Point mutations in a minibinder against argininosuccinate lyase

The starting design is a 63-residue minibinder that lies across a strand-rich surface of argininosuccinate lyase from Acidobacteriota, of which the sequence shown may be one domain. All structures and effects on binding are computed, and none has been tested experimentally.

Target: MRSIIKMALMALLTAGIFYLPGVTTAEVSAQAAQDFTVVNKTGIEIYALYVSPNTSDDWGDDILGADTLANNDELDIVFDRKEKATYWDIRIEDKDGNYIEWDKFNLRKISKITLFYKNRKPTAVVE

Starting design: PPKKRREDAEPDEDGISARYPPEPTEEDRAHLAERDRRRALRALGLLPPKNPGARAPRSARQQ

The binder's N-terminal Pro1, Lys3 and Arg5 meet an acidic target loop around Asp57 and Trp59. A short binder strand, Ser17 to Arg19, pairs with target Glu101 to Asp103. The helix that follows directs His31 and Arg35 toward target Glu93, and Arg39 toward target Asp62. The C-terminal segment rests near target Leu75 to Val78.

(1) With the Ser59Ala variant, binding is expected to increase relative to the starting design. Ser59, in the binder's second strand, has no lasting target contact, whereas alanine sits against target Leu75. A methyl group probably suits this nonpolar neighbor better than a hydroxyl does. Binder Pro57 also gains contact with target Phe79, and the mutation is carried forward.

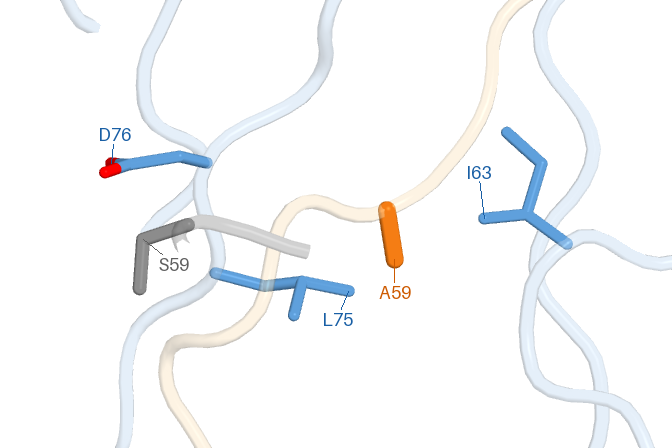
Ser59Ala near target Ile63, Leu75 and Asp76, with the old binder laid onto the new pose, the old side chain gray, the new one orange and target residues blue. The close-ups each come from a single predicted structure, whose polar contacts are dashed; the text goes by what most predictions agree on, which may be fewer bonds.

(2) For Asp14Glu/Ala59Ser, predicted affinity falls relative to the best design so far. Binder loop residue Asp14 rests on target Val126, which the longer glutamate only grazes. Restoring serine gives up target Leu75, and binder Pro57 leaves target Val51, Phe79 and Trp88. The reversion plausibly contributes, given the first variant, but the effect of Asp14Glu is not isolated. Neither is kept.

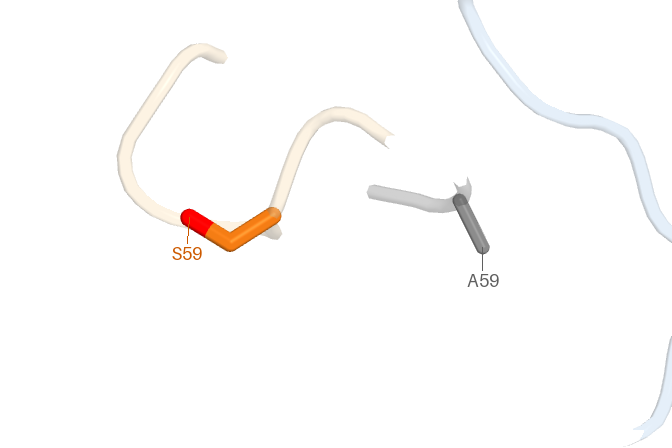
Ala59Ser, with the old binder laid onto the new pose and no target residue close enough to draw.

(3) Modeled affinity following Pro24Leu is roughly maintained. This loop proline has no consistent target partner, while leucine reaches target Gly97 and Tyr99. Binder Pro22 meanwhile yields its contact with target Tyr99 to binder Pro21, so the loop may be rearranging its packing without net benefit. Proline stays.

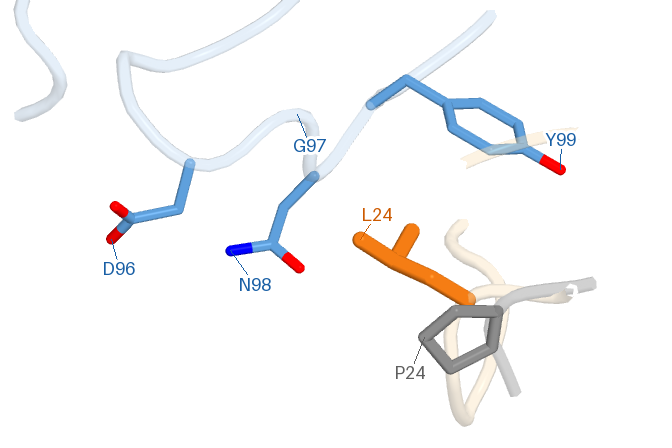
Pro24Leu beside target Asp96, Gly97, Asn98 and Tyr99.

(4) With Arg19His, predicted binding improves greatly. Both residues pair the binder's first strand with the backbone of target Glu101, but histidine replaces arginine's salt bridges to target Glu101 and Asp103 with a hydrogen bond to the latter. Binder Ile16, Pro21 and Asp28 gain contact with target Val126, Ile100 and Tyr99, respectively. The compact ring may let the surrounding segment settle more closely, outweighing the lost charge pairing. The mutation is carried forward.

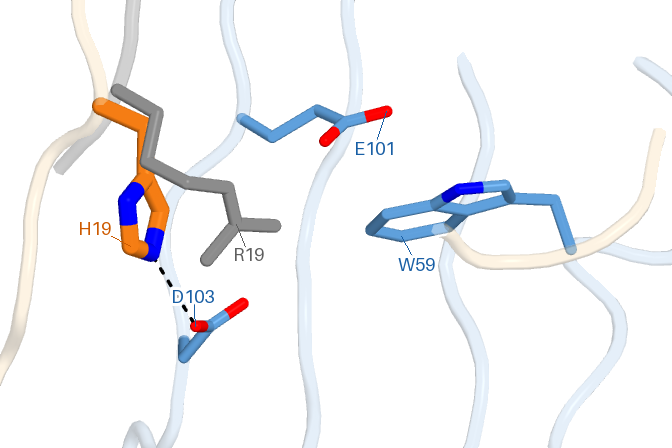
Arg19His with target Trp59, Glu101 and Asp103.

(5) Set against the best design so far, Lys50Arg/Ala60Thr is predicted to bind tighter. Binder loop residue Lys50 hydrogen-bonds to the backbone of target Asp62. Arginine, whose guanidinium offers more donors, also bonds to the backbone of target Ile63 and lies against that residue. In the second strand, threonine keeps alanine's backbone pairing with target Asp76 but loses its packing there. Binder Arg55 gains a salt bridge to target Glu83. Neither mutation can be credited alone, and both are carried forward.

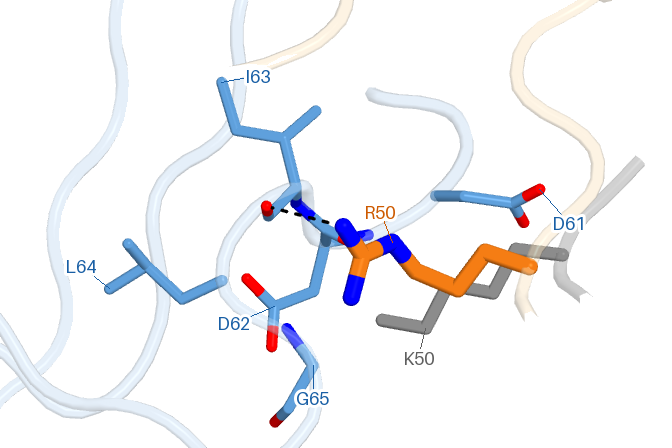
Lys50Arg along the target loop from Asp61 to Gly65.

(6) The Tyr20Phe variant is predicted to be a much weaker binder than the best design so far. Just past the first strand, tyrosine only brushes target Arg120 and Pro122, whereas phenylalanine presses against both. However, binder Ile16 loses target Val126, and binder Pro21 loses target Ile100 and Tyr117. Removing the hydroxyl may shift the ring at its neighbors' expense. Tyrosine stays.

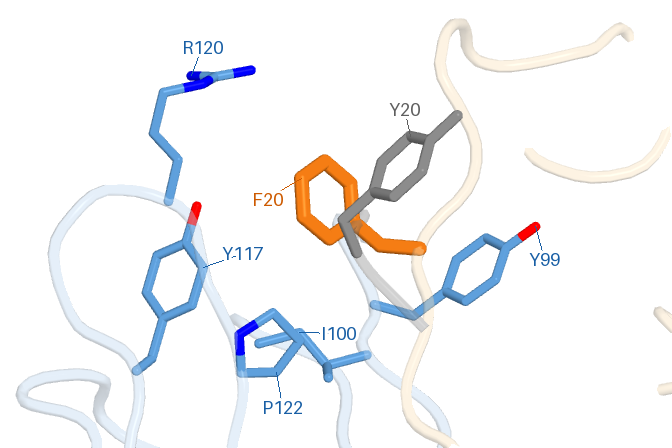
Tyr20Phe among target Tyr99, Ile100, Tyr117, Arg120 and Pro122.

(7) Once Asp28Glu is introduced, binding is expected to decrease sharply. Asp28, in the binder helix, lies against target Tyr99. Glutamate keeps the charge and adds a methylene, but the variant cannot be placed reliably on the target, so its contacts offer no explanation. It is dropped.

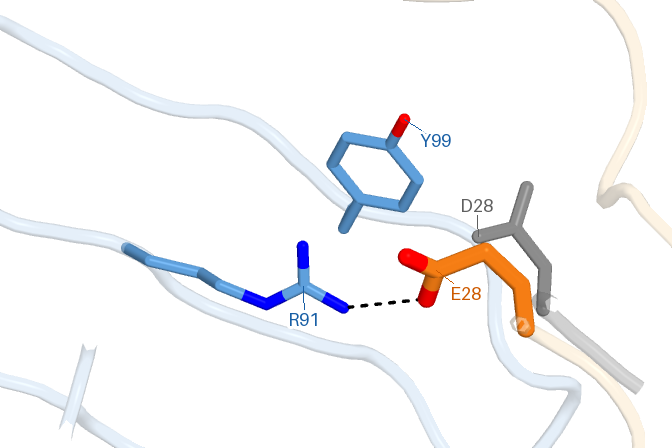
Asp28Glu near target Arg91 and Tyr99.

(8) For Arg50Asp/Ala59Arg, computed affinity falls. Aspartate loses arginine's bonds to the backbone of target Asp62 and Ile63 and brings a negative charge close to target Asp61. Binder Arg59 keeps target Leu75 and forms a salt bridge with target Asp67, but loses alanine's contact with target Ile63. Repulsion and lost hydrogen bonds may outweigh the new bridge, although the two effects cannot be separated. Neither mutation is kept.

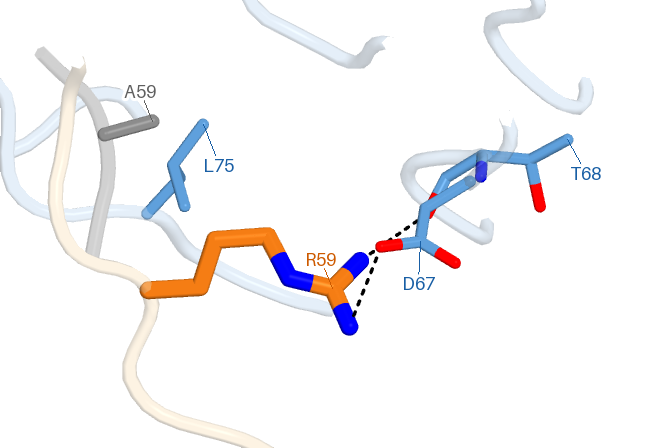
Ala59Arg with target Asp67, Thr68 and Leu75, the old binder laid onto the new pose.

(9) Predicted affinity following Arg5His decreases greatly. In the binder's N-terminal loop, arginine bonds to the backbone of target Asn54 and Ser56 and forms a salt bridge with target Asp57. Histidine holds no stable contact, probably because it is shorter and largely uncharged. The exchange favored at binder position 19 thus does not transfer here, and arginine stays.

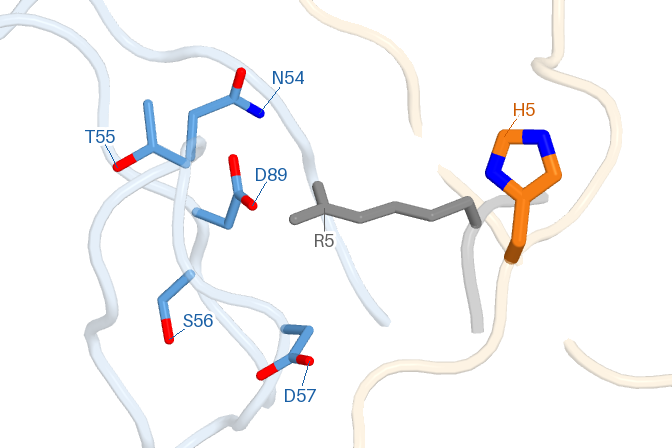
Arg5His with target Asn54, Thr55, Ser56, Asp57 and Asp89.

(10) With Ile16Thr, modeled binding weakens markedly. Just before the binder's first strand, isoleucine covers a hydrophobic patch formed by target Trp102, Phe105 and Val126. Threonine retains only Phe105 of these, and binder His19 loses its hydrogen bond to target Asp103. The smaller, more polar side chain seems to underfill the patch and is not kept.

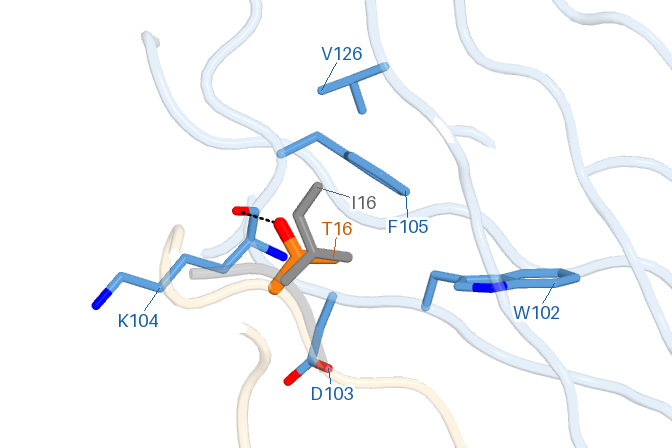
Ile16Thr with target Trp102 to Phe105 and Val126.

(11) The Pro2Ala variant and the best design so far are predicted to bind about equally. Either residue in this binder loop only skims target Asp57, Asp58 and Trp59, which suggests that the proline ring adds little to the interface. The design is left unchanged.

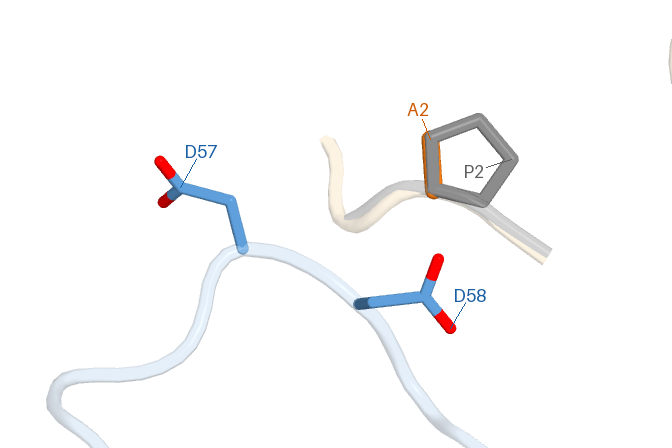
Pro2Ala beside target Asp57 and Asp58.

(12) The Asp28Met variant is, by prediction, a far weaker binder than the best design so far. The helix residue trades target Tyr99 for Gly97. Farther away, binder Asp14 and Ile16 leave target Val126, and binder His19 loses its bond to target Asp103. Because glutamate also fares poorly, the position may need a short side chain, with charge alone being insufficient. Aspartate stays.

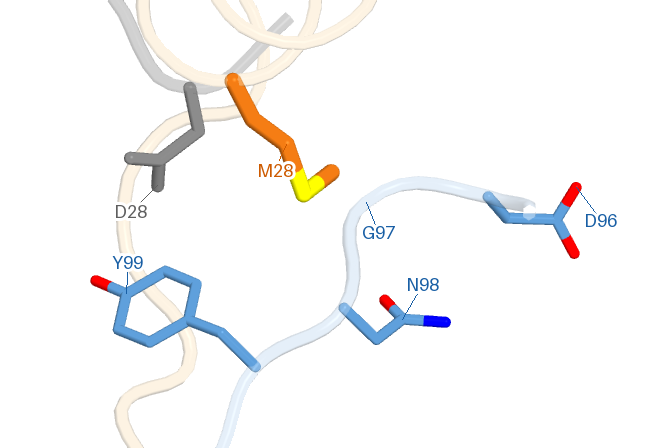
Asp28Met beside target Asp96, Gly97, Asn98 and Tyr99.

(13) Once Pro1Lys is introduced, binding is expected to decrease steeply. The terminal proline nestles against target Tyr50 and Trp59 and shares a backbone hydrogen bond with the latter. Lysine instead touches target Gly60 and forms a salt bridge with target Asp61, while binder Arg5 loses its bonds to the target loop. The proline's aromatic contacts may therefore position the whole N-terminus. The mutation is dropped.

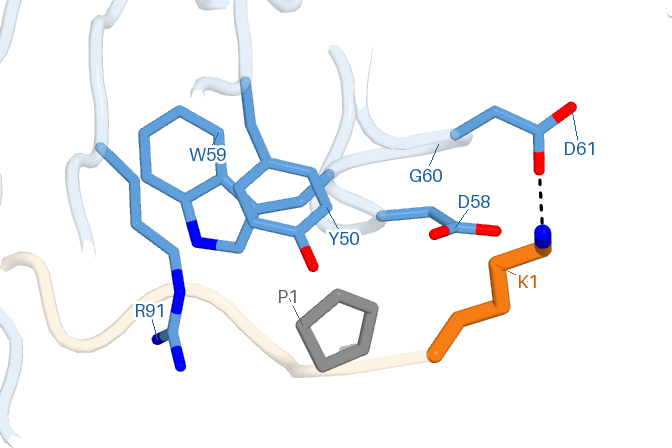
Pro1Lys with target Tyr50, Asp58 to Asp61 and Arg91.

(14) For Pro2Glu/Ala18Arg, predicted affinity falls sharply. Binder position 2 remains peripheral, though glutamate adds negative charge beside an acidic loop. In the first strand, alanine fits against target Trp102 and Pro122, whereas arginine contacts target Trp102 and Thr123. Nearby packing against target Val126 and Ile100 disappears. Bulk at binder position 18 may displace the strand, but glutamate could also contribute. Neither mutation is kept.

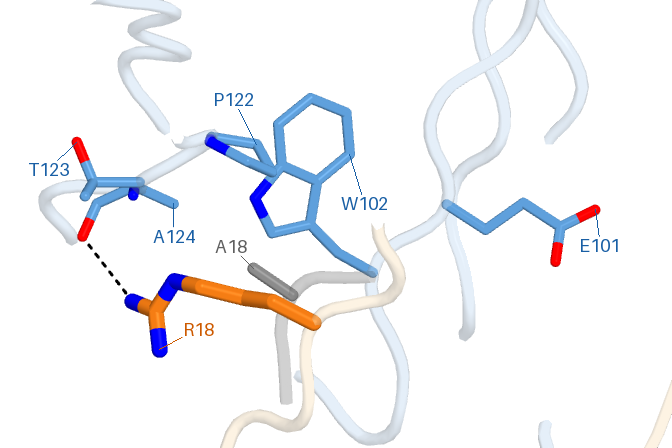
Ala18Arg with target Glu101, Trp102 and Pro122 to Ala124.

(15) Computed affinity following Asp14Phe/Arg35Tyr decreases greatly. Beforehand, binder Asp14 touches target Val126, and Arg35 in the binder helix forms a salt bridge with target Glu93 and bonds to the backbone of target Asp94 and Lys95. Tyrosine cannot supply that positive charge, but the variant's placement is too uncertain to assign a cause. Both mutations are dropped.

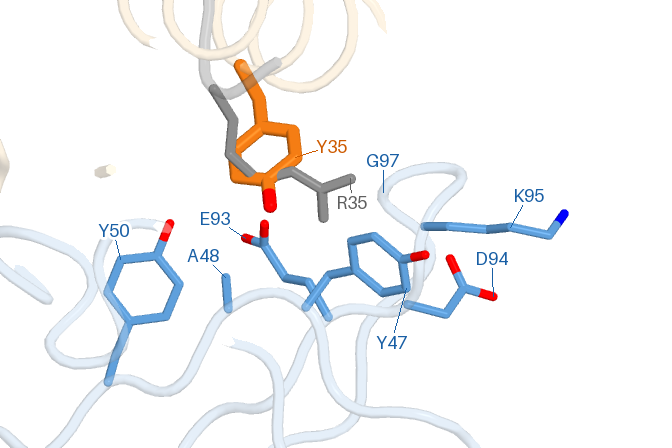
Arg35Tyr near target Tyr47, Tyr50, Glu93, Asp94 and Lys95.

(16) With Gln62Arg, predicted binding holds about steady. Near the binder's C-terminus, glutamine hydrogen-bonds to target Glu74 and Asp76. Arginine turns these into salt bridges and adds a bond to target Thr37. The cost of desolvating and ordering a long charged side chain may cancel the gain. Glutamine stays.

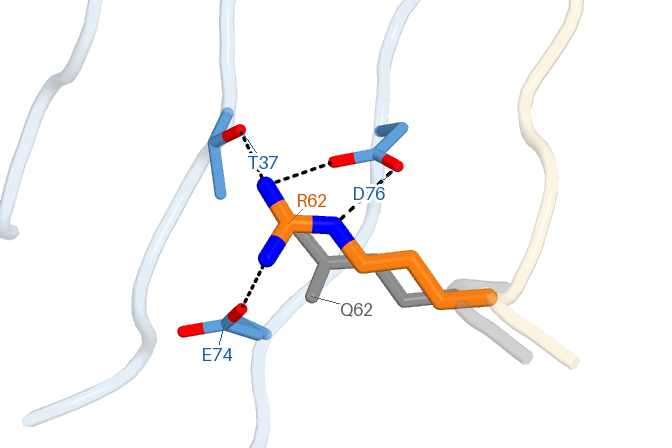
Gln62Arg with target Thr37, Glu74 and Asp76.

(17) Compared with the best design so far, Ile16Tyr is predicted to bind far more weakly. Tyrosine keeps target Trp102 and Phe105 but exchanges target Val126 for Ala124, also bonding to its backbone. Binder Pro21 loses target Ile100. Together with the threonine result, this suggests that the patch prefers a medium-sized, wholly nonpolar side chain. Isoleucine stays.

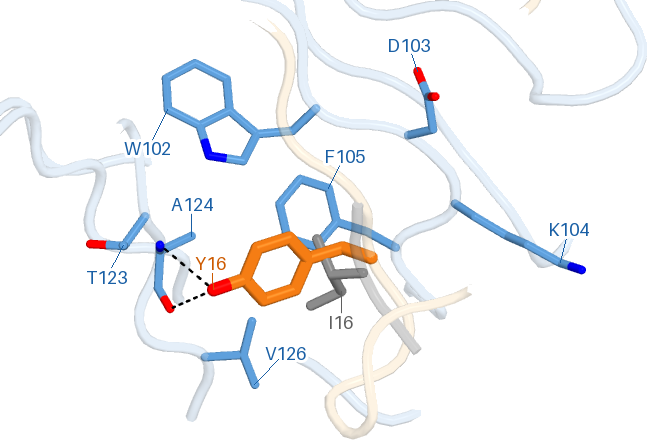
Ile16Tyr with target Trp102, Phe105, Ala124 and Val126.

The best design overall carries Arg19His/Lys50Arg/Ser59Ala/Ala60Thr. It is predicted to bind far better than the starting design, and its interface is modeled with confidence.

Final design: PPKKRREDAEPDEDGISAHYPPEPTEEDRAHLAERDRRRALRALGLLPPRNPGARAPRATRQQ

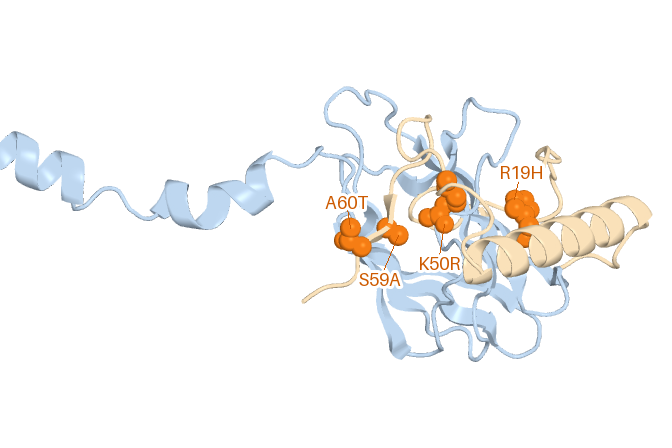
The final complex, with the target pale blue, the binder pale orange and side chains that differ from the start as orange spheres.

The predictions favor a binder that pairs strands with the target at Glu101 to Asp103 and at Asp76 to Val78, using compact side chains. Along the first stretch, they prefer binder His19 to arginine, with Ile16 on the hydrophobic patch, the hydroxyl of Tyr20 retained and, less certainly, a small Ala18. Along the second, they prefer nonpolar binder Ala59 against target Leu75. Elsewhere they favor binder Pro1 against target Tyr50 and Trp59, and the short binder Asp28 beside target Tyr99.

At the target's acidic loops, the predictions favor long cationic side chains that also bond to backbone, most clearly binder Arg5. Binder Arg50, favored jointly with Thr60, fits this pattern, as do binder Lys3, Arg35 and Arg39, though none of these is varied alone. The predictions disfavor threonine or tyrosine at binder position 16, longer residues at 28, and probably an acid at 50 or bulk at 18. Extra contacts at binder positions 24 and 62 bring no clear predicted gain, and a salt bridge is not favored where it comes at the cost of close packing.